An antibody at this site must meet a surface crowded with carboxylates while also covering the aromatic and aliphatic side chains between them and accommodating an exposed arginine. The target is the TRAM domain of RimO, the ribosomal protein uS12 methylthiotransferase of Pasteurella multocida. All structures and binding outcomes here are computed, not measured.

Target: QQKVGKVFTVLVDEVDEEGIIARSIADAPEIDGVVYIDNPNRVAVKAGQFIEVKITRADAYDLYASLIN

Starting Fv: VH: QVQLVQSGGGVVQPRRSLRLSCAASGFTFSDYDMHWVRQAPGKGLEWVAVIWDDGEKKYYADSVKGRFTVSRDNSKNTLYLQMNSLRAEDTSVYYCARDLEDTVGGRIPGFALDTWGQGTLVTVSS VL: QPVLTQPPSASGSPGQRVTISCSGSSSFLRYNEVNWYQQLPGTAPKLLIYSNNKRPSGVPDRFSGSKSGTSASLAISGLQSEDEAVYYCAATSRARLGVTVFGGGTKLTVL

Structure prediction before any mutation:
């Protein structure tokens, strides 16, 4: 909740037509779960890539984010 | 009691516009994401659109993107669907639906639709 | 756009158990939760199961849901004539929060 609006670097696990699934990196231990990322402009992103995202919503376990252009 | 009451349907010609309304009562409307779902006669359910509780985000099915606009007025407890450039395939019963509110300390439920309006028929016919 | 596939029909006799399947891609179902809706003839759909296996208040425990791999399932035990309806599975994208897909629906006939 306090992370909404903040920018984090995350590691991409999966990319599909639904968006991007990522996890936190060791440098951001406060992100403990999965990061679900909207990719409406279909920016080219691959598994294993590091990307920056802005947090839009959170629940008890997971974060929801948008890509930073 | 939680209630969604719909209005604004009717018969319209192709390429014309129509605006649907969904009036909410019995709950704090501004705490809930809201959806539109449609059903063509004799067919299954098709999700149309979602709008977040604060109106910050909207998503649309590919079949309506660019033609339909979802909006809300939290001061009037009302959800809207503006339907432009209507086509015969848009003929459906249109339902508004309330998303299930996230529980304290729990996961977001994944947008389960726990309350539905009564449905409004839109017929697009030349 | 992701697709959820259901058999178009199912049937059972009163008192029996029937299951209705809902298939999707492994990645889509691995990350997204499945809901089930019941639509009785001439009525709006009703939420039956959410978050794969949870029942809203007022839904009898003879309705249950599960999800595994590429598949989700609705089970109805103690089948009753009033269970005759169309059942839809649905899933909402976590990455595109709020974007929902419905299966094609399964018409359940009680013999």

Binder residues carry H: or L: for the heavy or light chain, and target residues have no prefix. Numbering is sequential along each chain.

In the starting model, the heavy chain pairs H:D33 and H:D53 with R57, and its CDR-H3 reaches the loop from D59 to D62. The light chain covers E14, D16, E18, Y36 and Y64. Each variant is built on the incumbent, the best design so far, and judged against it.

## Variant 1: L:L97D

With L:L97D, the predicted hold on the target is looser. The CDR-L3 leucine lies against R57 and Y64, and the mutant cannot be placed reliably. Aspartate might seem a partner for R57, but that arginine already has acidic partners, and trading nonpolar cover for a partly buried charge is probably costly.

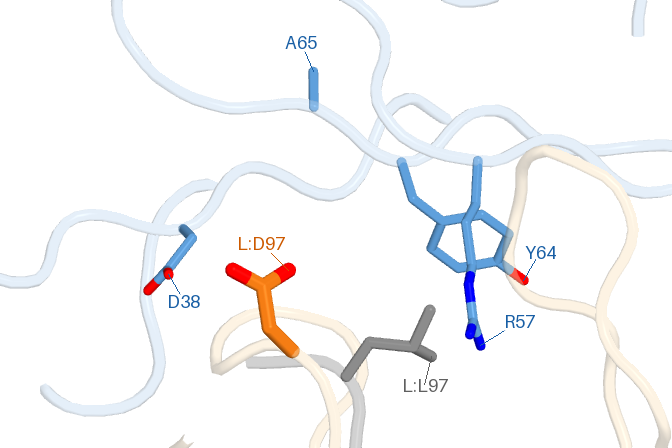
L:L97D overlaid on the earlier pose near R57 and Y64, with the old side chain gray, the new one orange and target residues blue. The close-ups each come from a single predicted structure, whose polar contacts are dashed; the discussion ignores those that don't recur across predictions.

## Variant 2: H:W52D, H:K57N

Together, H:W52D and H:K57N decrease predicted affinity. The tryptophan covers T56 and R57, whereas the lysine only grazes D38 and S66. No dependable pose emerges. Losing the broad indole face is the likelier cause, though the pair is not separated.

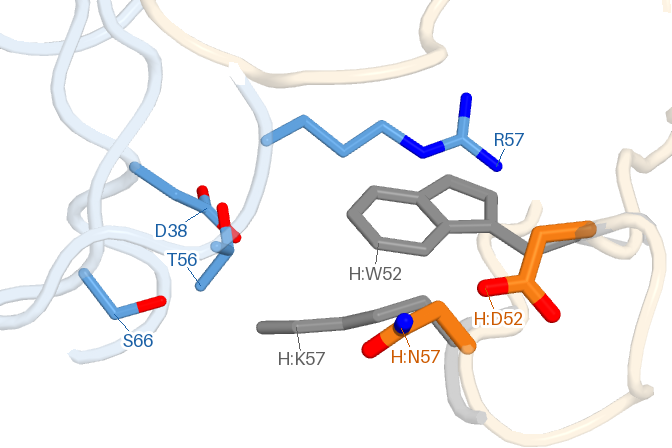
H:W52D and H:K57N overlaid on the earlier pose, beside D38, T56 and R57.

## Variant 3: H:D99L, L:A95V, L:R96P

The combination of H:D99L, L:A95V and L:R96P appears to disfavor binding in the model. H:D99 has no persistent target contact, but L:A95 touches G19 and shares a backbone hydrogen bond with D38, and L:R96 rests against E18. The new pose is uncertain. A branched residue followed by proline could distort this stretch of CDR-L3.

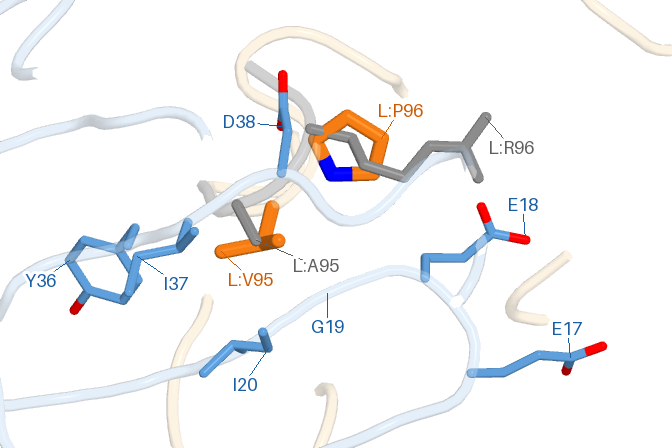
L:A95V and L:R96P, with E18, G19 and D38.

## Variant 4: H:D102Y, H:G105R, L:Y31K

Introducing H:D102Y, H:G105R and L:Y31K has essentially no effect on predicted binding. The lysine keeps the tyrosine's contact with I21 and trades E14 and Y36 for a salt bridge to D16. H:Y102 newly reaches R57 and the A58 backbone, while H:R105 finds no partner. Meanwhile L:S27 loses its hydrogen bond to D16, and L:A95 lets go of G19 and D38. Gains and losses plausibly cancel, and the starting design stays.

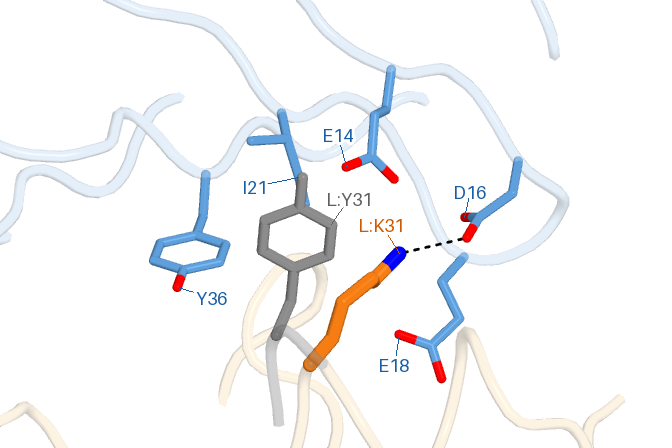
L:Y31K among E14, D16, I21 and Y36.

## Variant 5: L:S93R, L:R94H, L:A95H

With L:S93R, L:R94H and L:A95H, the modelled grip is looser. L:S93 merely brushes E18, but L:R94 lies against Y36 and Y64, hydrogen-bonds to Y64 and pairs with D62. Shorter, mostly neutral histidine is unlikely to do all that. With the pose unresolved and the neighboring alanine also replaced, the cause remains open.

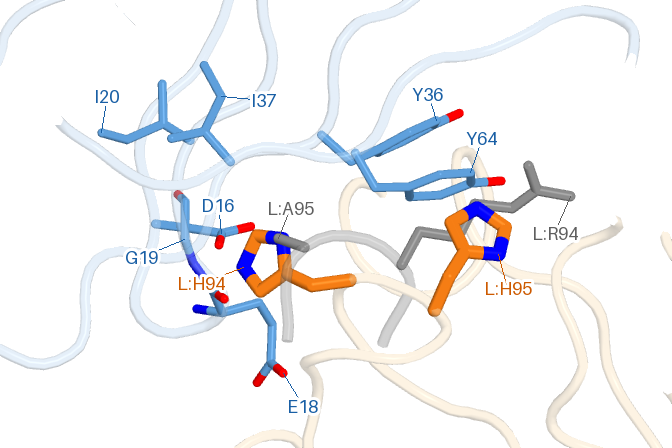
L:R94H and L:A95H overlaid on the earlier pose, near G19, Y36 and Y64.

## Variant 6: H:G106N, L:Y31H, L:R94N

H:G106N, L:Y31H and L:R94N together lower predicted affinity. All replace interface residues: the glycine bonds to the A60 backbone, the tyrosine covers E14, I21 and Y36, and the arginine spans Y36, Y64 and D62. The model settles on no clear arrangement. Smaller light-chain side chains or a stiffer CDR-H3 could each be responsible.

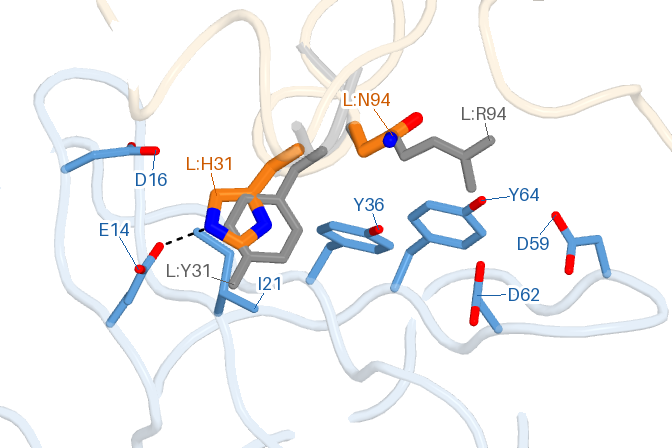
L:Y31H and L:R94N, with E14, I21, Y36, D62 and Y64.

## Variant 7: H:E101F, L:A95R

Taken together, H:E101F and L:A95R strongly favor binding in the prediction. Where alanine touched G19 and the D38 backbone, arginine lies along E18, G19, I20, I21, Y36 and I37, hydrogen-bonds to the G19 backbone and forms a salt bridge with D16. A long aliphatic stem with a charged tip suits such a nonpolar patch with an acidic rim. Nearby, L:S93 gains a hydrogen bond to E18, while L:R94 loses D62.

Neither residue at H:101 holds a target contact, so the arginine looks like the main contributor, although removing an acid may also help. Both mutations enter the incumbent.

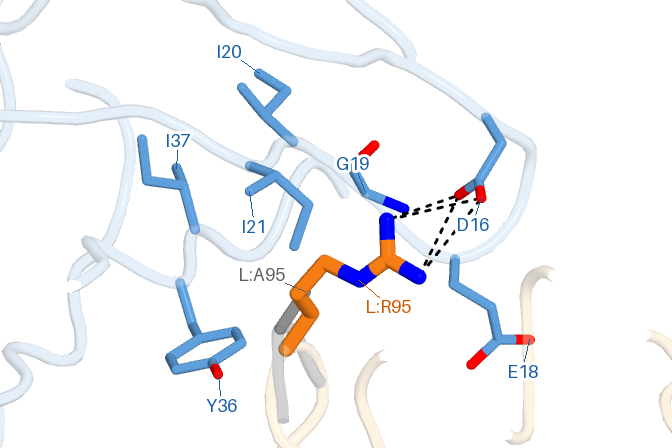
L:A95R with D16, G19, I20, I21, Y36 and I37.

## Variant 8: H:D99F

On its own, H:D99F improves predicted binding. Neither side chain engages the target, so the effect seems indirect. H:F101 now meets R57 and Y64, and L:R94 regains D62, while H:T103, H:G106 and H:I108 each give up a contact. CDR-H3 appears to resettle, and shedding a negative charge may suit this acidic target. The earlier leucine here came with CDR-L3 mutations that could have masked any benefit. H:F99 is carried forward.

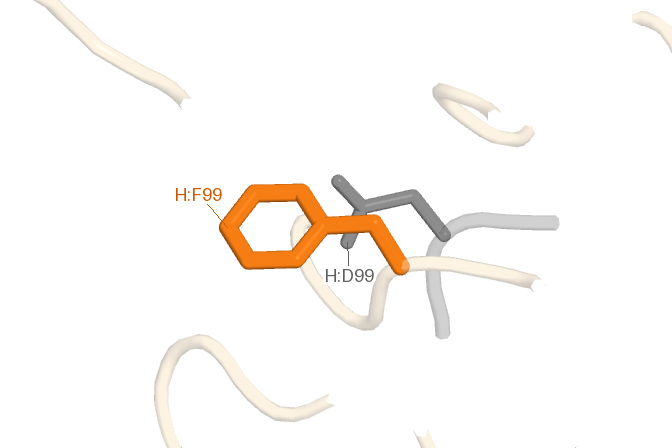
H:D99F, with no target residue close enough to draw.

## Variant 9: H:G105Q

H:G105Q leaves the predicted hold neither firmer nor looser. Neither glycine nor glutamine makes a lasting target contact, which suggests that the position has room to spare. The incumbent keeps its glycine.

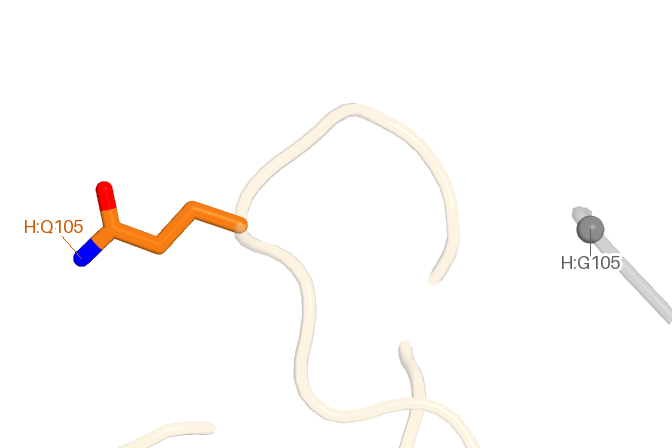
H:G105Q with the old binder overlaid on the new pose and no target residue near enough to draw.

## Variant 10: H:K57Y, H:G105Q, H:P109I

Combining H:K57Y, H:G105Q and H:P109I increases predicted affinity. The lysine only skimmed D38, whereas tyrosine settles against T56. H:Q105 grazes Y61, and H:I109, like the proline, stays off the target. The CDR-H3 tip engages, with H:G106 bonding to the A60 backbone and H:R107 meeting Y61 and D62. In exchange, L:R94 loses D62, L:S93 its bond to E18, and H:F101 its contact with Y64.

Since glutamine alone was neutral, the new ring or a loop freed of proline seems the likelier source. All three mutations are kept.

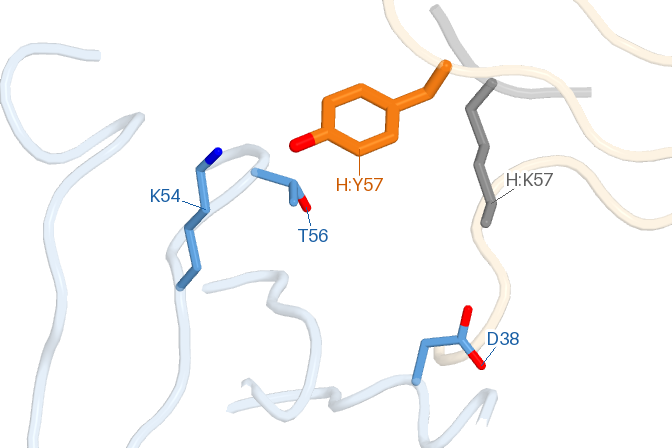
H:K57Y beside D38, K54 and T56.

## Variant 11: H:Q105N, H:G106S

H:Q105N with H:G106S appears unfavorable for binding in the model. Both residues turn toward the target's Q1, where the serine makes a hydrogen bond. The backbone bonds to A60 and D59 disappear, as do the H:R107 contacts with Y61 and D62. Glycine may permit a loop conformation that serine resists.

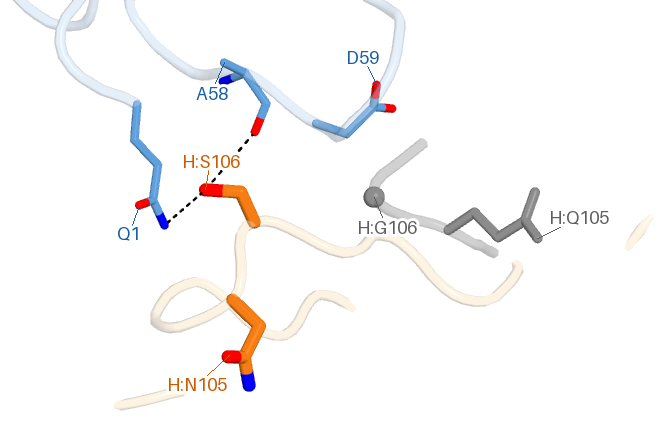
H:Q105N and H:G106S near the target's Q1, A58 and D59, with the old binder overlaid on the new pose.

## Variant 12: L:Y31L, L:L97V

Introducing L:Y31L and L:L97V impairs predicted binding. L:L31 keeps I21 but loses Y36 and E14, including the tyrosine's hydrogen bond. L:V97 keeps Y64 but no longer reaches R57. L:R94 also slips off Y64, and L:R95 loses its backbone bond to D38. Hydrophobicity alone seems insufficient when the side chains are shorter.

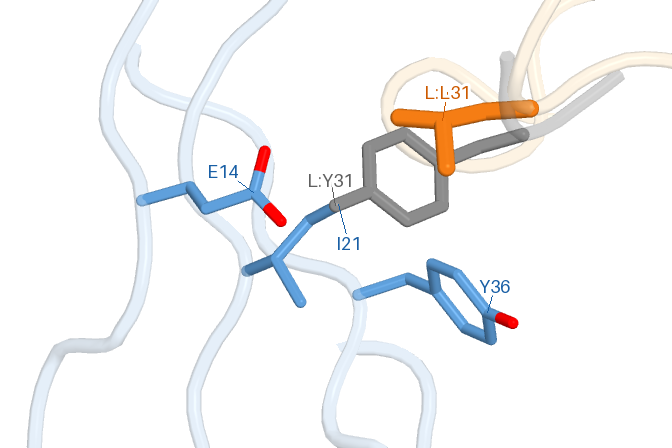
L:Y31L with E14, I21 and Y36.

## Variant 13: H:G106K, H:I108H, L:R95K

With H:G106K, H:I108H and L:R95K, the computed hold is looser. L:K95 reproduces most of the arginine's contacts, including the D16 salt bridge, and misses only I37. CDR-H3 changes more: H:106 leaves A60, H:108 leaves D59 and Y64, and H:R107 releases Y61 and D62. H:F101 picks up A58 and Y64, but the detached loop tip probably outweighs this.

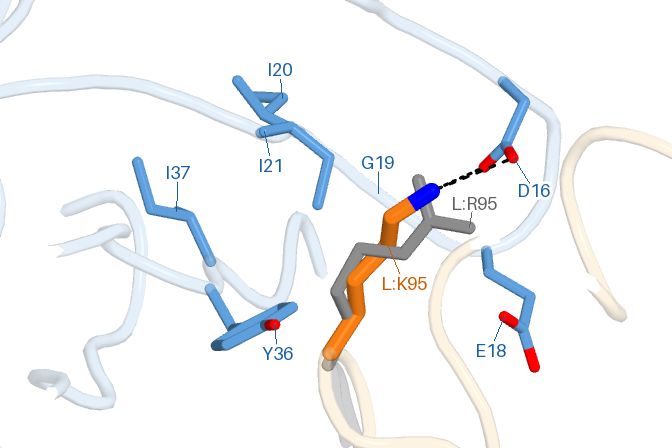
L:R95K with D16, I21, Y36 and I37.

## Variant 14: H:D53E, L:S93G, L:R96H

H:D53E, L:S93G and L:R96H sharply decrease predicted affinity. The contacts do not explain this. Glutamate keeps the R57 salt bridge, glycine gives up only a glancing touch on E18, and histidine, where arginine leaned on D38, adds hydrogen bonds to D38 and the E18 backbone. Lost positive charge or a floppier CDR-L3 are possibilities.

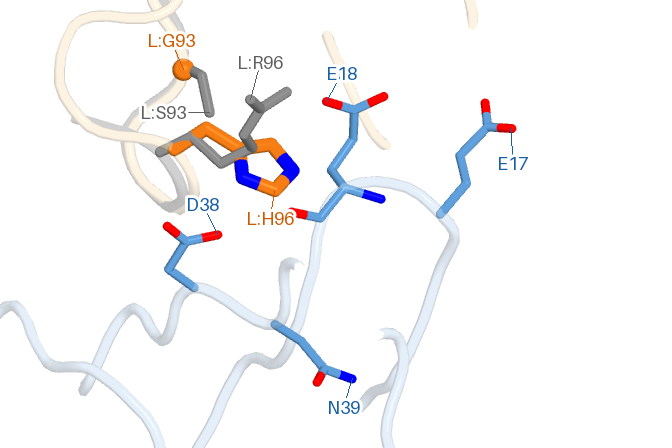
L:S93G and L:R96H near E17, E18 and D38.

## Variant 15: H:W52A, H:I108R, L:L97M

The set H:W52A, H:I108R and L:L97M strongly disfavors binding in the prediction. The original side chains cover a shared patch: tryptophan on T56 and R57, isoleucine on D59 and Y64, and leucine on R57 and Y64. No trustworthy pose remains, plausibly because that cover is disrupted from several sides at once.

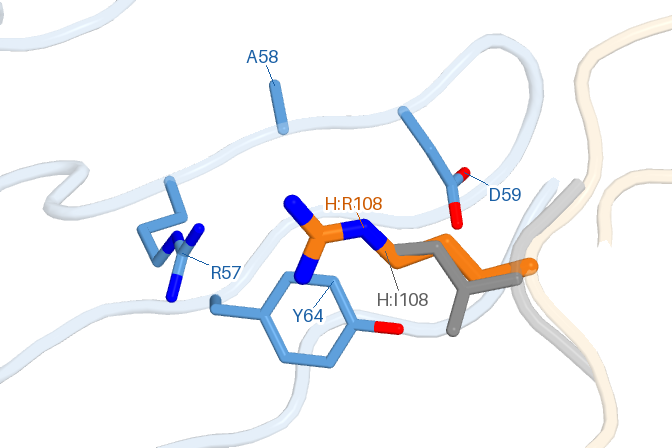
H:I108R near R57, D59 and Y64.

## What the target asks of a binder

The best design is variant 10, with a confidently modelled interface and far better predicted binding than the start. It carries H:K57Y, H:D99F, H:E101F, H:G105Q, H:P109I and L:A95R.

Final Fv: VH: QVQLVQSGGGVVQPRRSLRLSCAASGFTFSDYDMHWVRQAPGKGLEWVAVIWDDGEYKYYADSVKGRFTVSRDNSKNTLYLQMNSLRAEDTSVYYCARFLFDTVQGRIIGFALDTWGQGTLVTVSS VL: QPVLTQPPSASGSPGQRVTISCSGSSSFLRYNEVNWYQQLPGTAPKLLIYSNNKRPSGVPDRFSGSKSGTSASLAISGLQSEDEAVYYCAATSRRRLGVTVFGGGTKLTVL

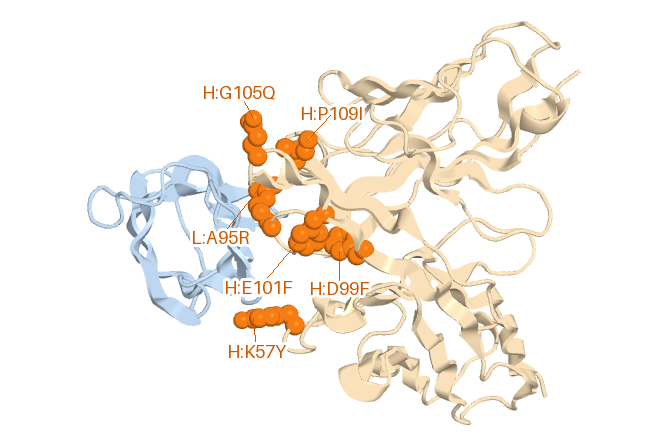
The final complex, with the target pale blue, the binder pale orange and side chains that differ from the start as orange spheres.

On the acidic side, the predictions favor a long cation at L:95 that crosses I20, I21 and Y36 to reach D16. Around it, L:Y31 and L:R30 engage E14, and L:R94 lies against Y36 and Y64.

Around T56, R57 and Y64, they favor substantial aromatic and aliphatic side chains: H:W52, H:Y57, H:F101, H:I108 and L:L97, with H:D33 and H:D53 balancing the arginine's charge. In CDR-H3, they favor phenylalanine over aspartate at H:99 and glycine at H:106, which accompanies the hold of H:R107 on Y61 and D62. H:105 seems comparatively tolerant.

The models argue against an acid at L:97, shrinking H:W52 or L:R94, and adding a side chain at H:106. Most of these preferences rest on grouped mutations, so they are firmer for patches than for single residues, and extra hydrogen bonds alone do not ensure better predicted binding.